The target is a BTB domain-containing protein from the fungus Aureobasidium pullulans, and the sequence used here may be one domain of it. BTB domains are widely known as protein-protein interaction modules.

Target sequence: MESANDLTARLYNDSAKWSDIIIKYGEHQIHAHKAILVQQSGHFLTAFTTLLPVSSSPIIDLGDDDDPRLLTWILQYIYRHGTLHDYFSNMKTSNPQMSMEQLIDLFELADKYDVEVLREYIDRAFYRLATHHLDAFRANSKHQNTLYECIARTCGSGALQAADNRLQSTVIQLCCEYCRPLFRDWRFLQTI

The site lies near the C-terminal end of that sequence, on helices and the loops beside them. It has a greasy part, with I172, F183, L189 and I192 as its main side chains and C155, C176 and C179 around them. It also has a charged part, where R180 and R184 offer positive charge and E177 sits close by.

The binder is a 64-residue minibinder made of helices.

Starting binder: MSKKELEEIDQNPELTEELVSNLAQVFKKNPKLGILLAKASIQMSKKYPKARKRLEAFLKEITS

In the starting pose, binder residues L23, V26, L33, L36 and L37 cover the greasy part, with N22 also against F183. Binder E18 forms a salt bridge with target R184. At the binder's N-terminus, the backbone of M1 hydrogen-bonds to the backbone of C176 and E177.

Every structure and every change in binding described here is computed, not measured, and whether any of these designs really binds is unknown. Each round puts one or two mutations into the incumbent, the best design so far, and a variant takes over only if it is predicted to do better.

## Round 1: L36Q + A40V

Here's my read on L36Q + A40V: probably a gain in affinity, by a plain margin. Both residues are on helix 3 of the binder. L36 packs against target I172, and Q36 still does. A40 makes only slight contact with I172 and C176, while V40 packs against both and against Q173. Nearby, L37 also picks up C176. The larger greasy side chain at 40 plausibly helps by filling space that alanine leaves open, but the two mutations come together, so neither can be given the credit. Both carry forward.

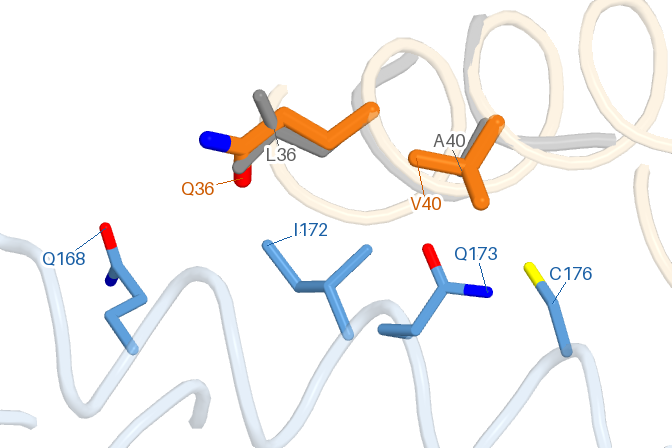
L36Q and A40V in close-up, with the old side chains in gray, the new ones in orange and target residues Q168, I172, Q173 and C176 in blue. In every panel, a dashed line is a polar contact in that particular model; the text counts only contacts that most of the models share.

## Round 2: E5M + E8D

The predicted outcome of E5M + E8D is a large loss of binding to the target. Both positions are on helix 1, near the target's arginines. In the incumbent, E8 holds a salt bridge with R180, and E5 lightly touches R138, E177 and R180. After the change, M5 packs against R180, but D8 has no lasting contact with the target. Losing the salt bridge is the likely reason, since aspartate keeps the charge on a shorter side chain. This pair can't say how much E5M adds. The incumbent stays.

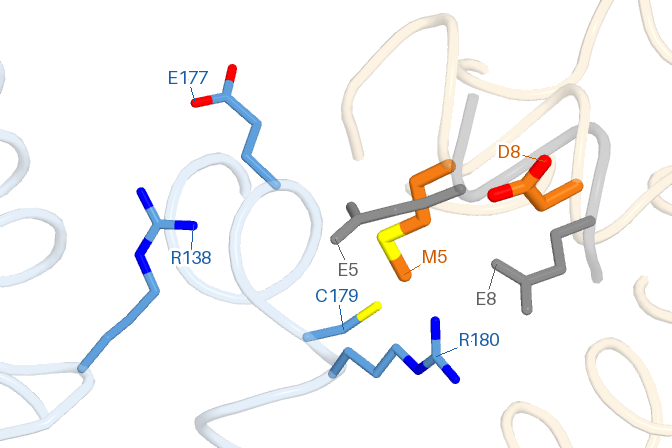
E5M and E8D in close-up, with target residues R138, E177, C179 and R180.

## Round 3: K29R + Q36L

Carrying K29R + Q36L, the binder is expected to attach to the target far less firmly. K29, on helix 2, only grazes L189 and Q190, and Q36 packs against I172. With both changed, the model doesn't settle on a binding pose, so there are no new contacts to compare. K29R keeps the positive charge, and Q36L restores the starting residue, though now beside V40 instead of A40. Neither change looks drastic by itself, and the contacts don't show which one does the harm. The incumbent stays.

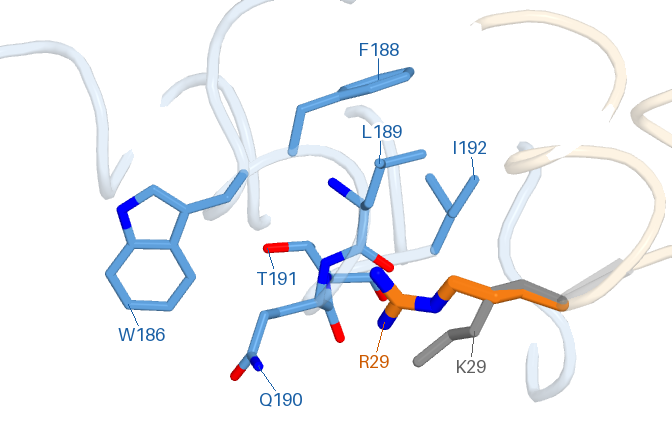
K29R laid onto the earlier design's pose, with target residues W186, F188, L189, Q190, T191 and I192.

## Round 4: N30D

If you make N30D in this binder, predicted binding to the target goes down sharply. N30 is in the loop between helices 2 and 3, and its side chain hydrogen-bonds to the backbone of target C155. Aspartate is almost the same size but negatively charged, and with it the model finds no pose it trusts. Since size hardly changes, the added charge is the likely problem. The incumbent stays.

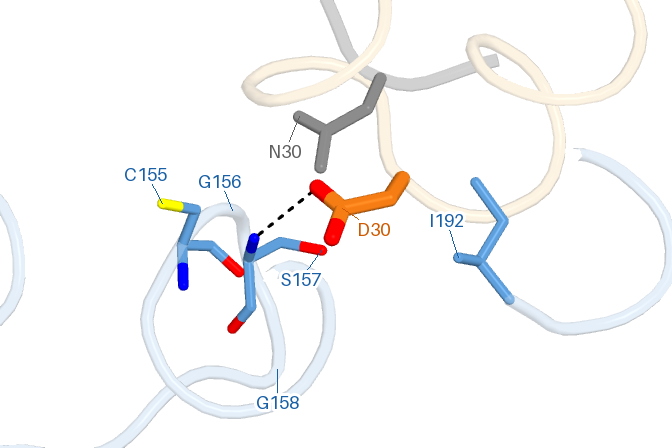
N30D in close-up, with target residues C155, G156, S157, G158 and I192.

## Round 5: K28E + Q36L

With K28E + Q36L in place, the binder appears, by prediction, to underperform the incumbent by a wide margin. K28 is on helix 2 and has no lasting contact with the target, while Q36 packs against I172. The predicted pose is lost again. K28E swaps a positive charge for a negative one, which could matter even away from direct contact, but Q36L is here too. This is the second pair containing Q36L to fall well short, which casts suspicion on leucine at 36 beside V40 without proving it. The incumbent stays.

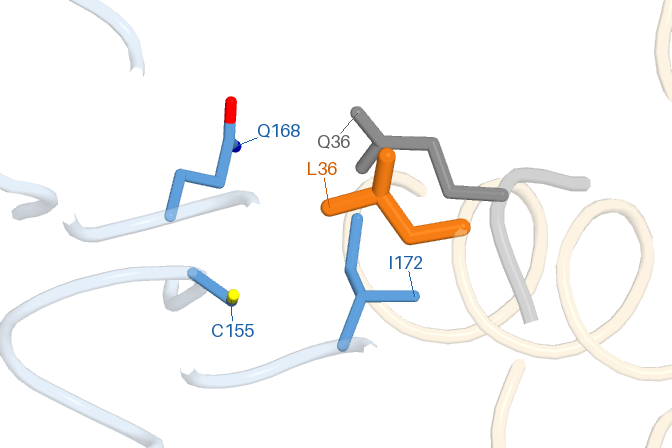
Q36L in close-up, with target residues C155, Q168 and I172.

## Round 6: L23A

Here's my read on L23A: probably a loss in affinity, and a large one. L23, on helix 2, packs against F183, one of the target's big aromatic side chains. A23 is too small to keep that contact. The surroundings rearrange: E5 takes over the salt bridge with R180 from E8, M1 moves from C179 to R180, L33 gains Q168 and L37 lets go of C176. The new contacts don't make up for the change in the prediction, and the likeliest reason is the greasy surface lost against F183. The incumbent stays.

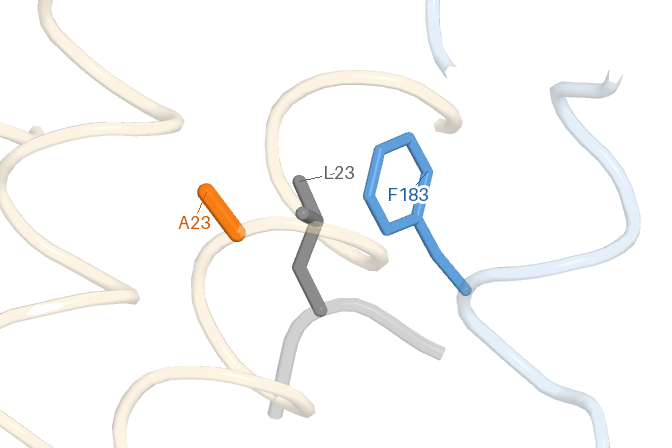
L23A in close-up, with target residue F183.

## Round 7: Q36Y

The predicted outcome of Q36Y is a large loss of binding to the target. This time position 36 changes alone. Q36 packs against I172 from helix 3, and with tyrosine there the model no longer commits to a pose. Tyrosine is much bulkier than glutamine, so a lack of room is a fair guess, though with no reliable pose it remains a guess. The incumbent stays.

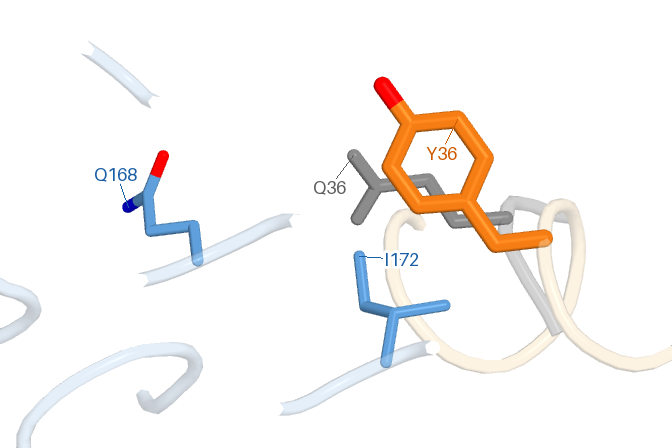
Q36Y in close-up, with target residues Q168 and I172.

## Round 8: E18G

Carrying E18G, the binder is expected to attach to the target far less firmly. E18 is on helix 2 and forms a salt bridge with R184. Glycine has no side chain to offer, so that pairing can't form, and the predicted pose falls apart. Loss of the negative charge opposite R184 is the simplest explanation. Glycine also tends to loosen helices, and this mutation can't separate the two effects. The incumbent stays.

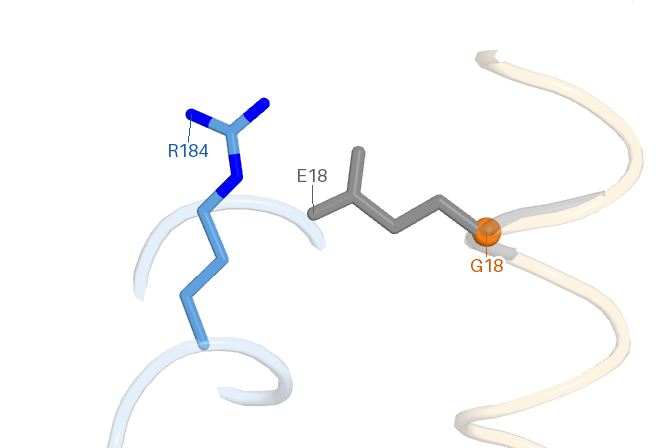
E18G laid onto the earlier design's pose, with target residue R184.

## Round 9: E5R

If you make E5R in this binder, predicted binding to the target goes down by a large amount. E5 makes only light contact with R138, E177 and R180, yet arginine here leaves the model without a dependable pose. The mutation puts a positive charge near two target arginines, so repulsion is a reasonable inference, even with E177 close by. The incumbent stays.

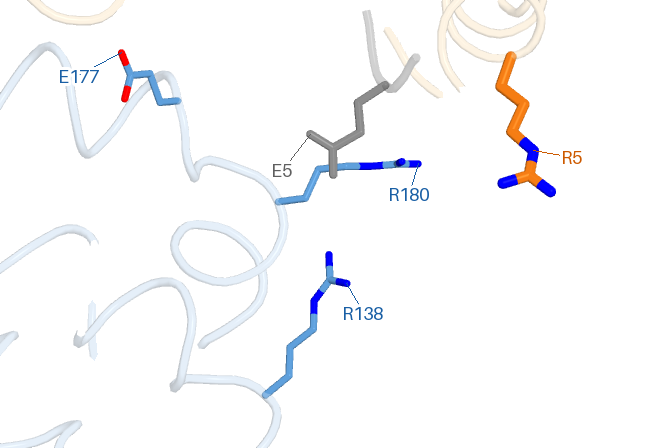
E5R laid onto the earlier design's pose, with target residues R138, E177 and R180.

## Round 10: L33Q

With L33Q in place, the binder appears, by prediction, to underperform the incumbent by a wide margin. L33 is on helix 3 and packs against C155 and I192. Glutamine is similar in length but polar, and the model can't place the variant with confidence. Putting a polar group where a greasy one meets I192 is the probable cause. The incumbent stays.

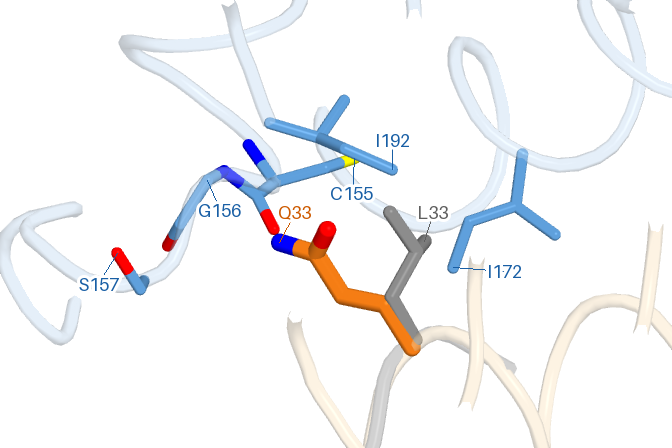
L33Q laid onto the earlier design's pose, with target residues C155, G156, S157, I172 and I192.

## Round 11: N30K

Here's my read on N30K: probably a loss in affinity, plain but not as severe as the one predicted for N30D. N30's side chain hydrogen-bonds to the backbone of C155. K30 gives that up, hydrogen-bonds to the backbone of I192 instead and packs against I192 as well. So lysine finds a new foothold, and the prediction still drops. It may be that this loop position suits a small, uncharged polar side chain, which would fit both replacements. The incumbent stays.

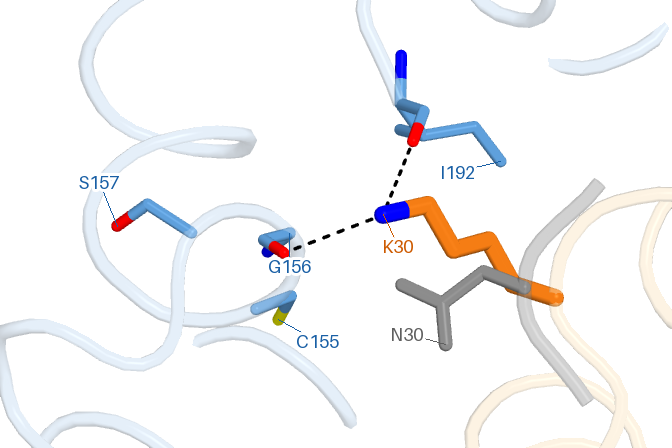
N30K in close-up, with target residues C155, G156, S157 and I192.

## Round 12: Q25R

The predicted outcome of Q25R is a plain gain in binding to the target. Q25, on helix 2, packs against L189. R25 has a looser hold, touching F183 and L189 only slightly. On contacts alone you would expect no improvement, and they don't explain this one. The mutation carries forward, so the incumbent now has Q36, V40 and R25.

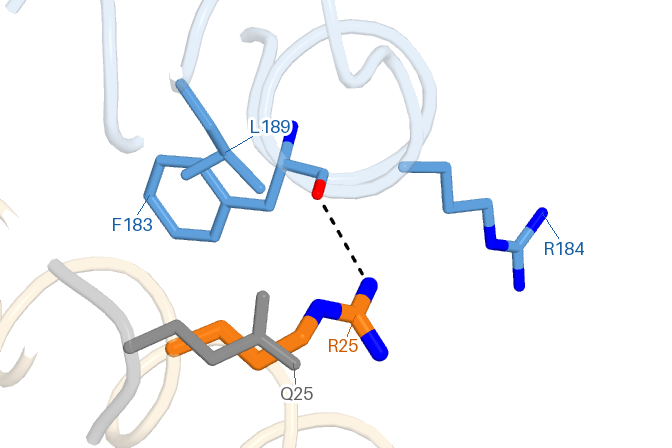
Q25R in close-up, with target residues F183, R184 and L189.

## Round 13: S41L

Carrying S41L, the binder is expected to attach to the target more firmly, by a plain margin. S41 is on helix 3, next to V40, and only brushes C176. L41 packs against C176, and M1 gains contact with R180 at the other end of the binder. Replacing a small polar side chain with a larger greasy one probably covers more of the surface around C176. The mutation carries forward, joining Q36, V40 and R25 in the incumbent.

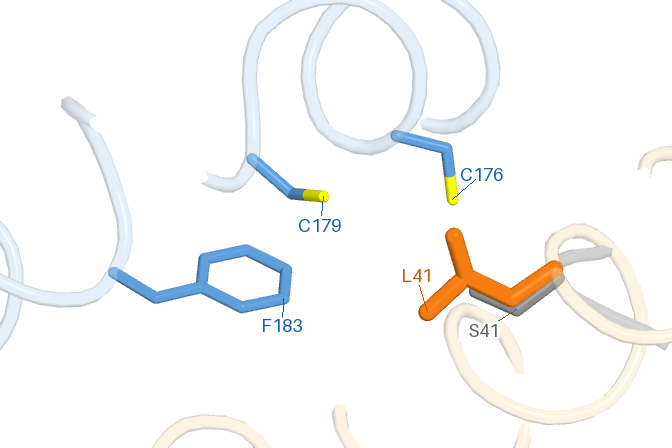
S41L in close-up, with target residues C176, C179 and F183.

## Round 14: K32R

If you make K32R in this binder, predicted binding to the target stays put. K32, at the start of helix 3, slightly touches Q161, and R32 has no lasting contact with the target. The positive charge is the same, and there was little contact to lose, which probably accounts for the flat result. The incumbent stays.

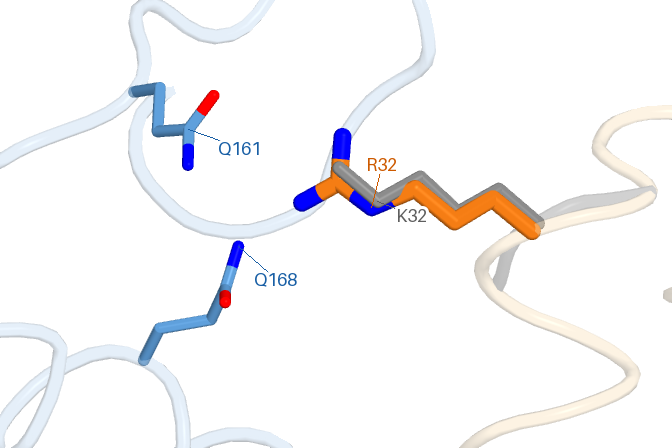
K32R in close-up, with target residues Q161 and Q168.

## Round 15: E8D

With E8D in place, the binder appears, by prediction, to underperform the incumbent by a wide margin. Here E8D is tested without E5M. E8's salt bridge with R180 disappears, and the whole pose shifts. M1 loses its backbone hydrogen bond with E177 and its packing against C179 and R180. Charge is unchanged, so the shorter side chain is the likely culprit. The incumbent stays.

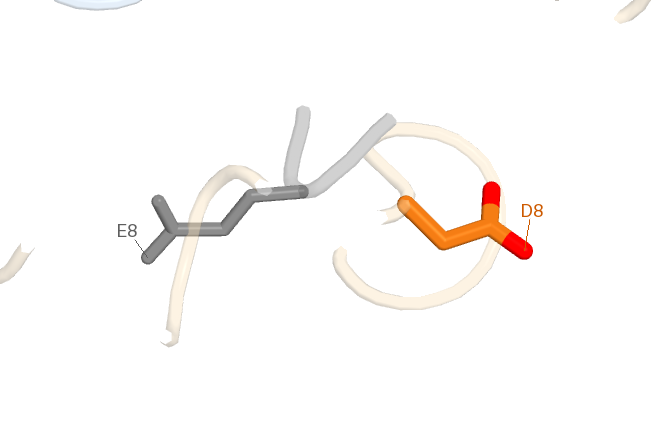
E8D, with the old binder laid onto the new pose; no target residue is close enough to be drawn.

## Round 16: N22D + K32R

Here's my read on N22D + K32R: probably no real difference. N22, on helix 2, packs against F183. D22 keeps that contact, packs against R184 and forms a salt bridge with it. Meanwhile E8 loses its salt bridge with R180, and R32 touches Q161 as lightly as K32 does. One charged pairing gained and another lost may roughly cancel out. The incumbent stays.

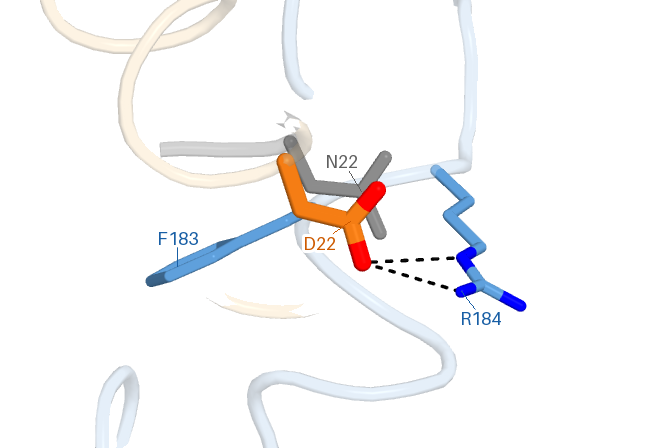
N22D in close-up, with target residues F183 and R184.

## Round 17: L6R + K32R

The predicted outcome of L6R + K32R is a large loss of binding to the target. L6 is on helix 1 and has no lasting contact with the target, and K32 only grazes Q161. With both changed, no trustworthy pose emerges. K32R alone makes no real difference in round 14, so suspicion falls on L6R. The target contacts don't explain it; perhaps L6 helps hold the binder's own helices together, where a charge would be unwelcome. The incumbent stays.

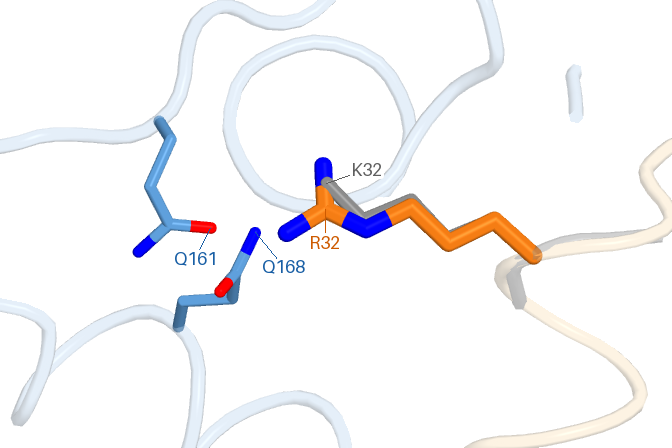
K32R laid onto the earlier design's pose, with target residues Q161 and Q168.

## The best design

The best design overall is the incumbent from round 13, which carries L36Q, A40V, Q25R and S41L. It is predicted to bind far better than the starting binder, and its modelled interface is confident.

Final binder: MSKKELEEIDQNPELTEELVSNLARVFKKNPKLGIQLAKVLIQMSKKYPKARKRLEAFLKEITS

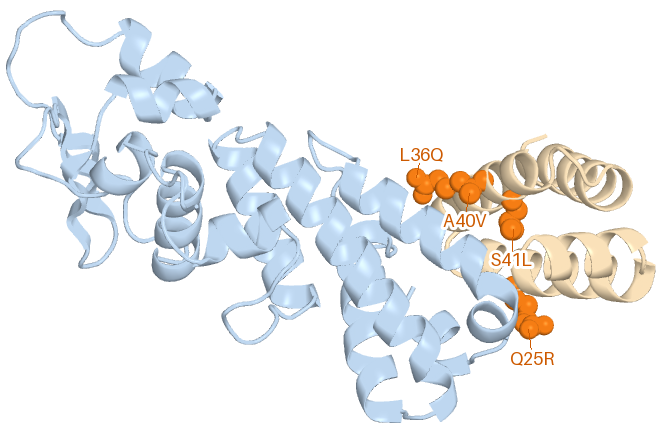
The whole final complex, with the target in pale blue, the binder in pale orange and the side chains that differ from the start as orange spheres.

## What this target wants from a binder

The predictions favor a greasy core with charged contacts beside it. On helix 2, keep a large greasy side chain at 23 to meet F183; alanine is too small. On helix 3, keep 33 greasy for I192, since glutamine is predicted to cost a lot. Around C176, they favor leucine at 41, and valine at 40 looks good too, though it was only tested together with L36Q. At 36, glutamine works beside V40 and tyrosine is best avoided. Leucine there is doubtful, because it failed only in pairs.

Opposite the arginines, the predictions favor negative charge with the right reach. Keep glutamate at 8 for R180, because aspartate falls short, and keep glutamate at 18 for R184. Avoid arginine at 5, near R138 and R180. Aspartate at 22 can pair with R184, but with no predicted net benefit when tested alongside K32R.

In the loop, keep asparagine at 30, where its side chain hydrogen-bonds to the target's backbone; both charged replacements are predicted to be worse. Arginine at 25 is favored for reasons the contacts don't show, and 32 accepts lysine or arginine. Finally, be careful with residues that don't touch the target: L6 probably should stay greasy, even though its role isn't visible at the interface.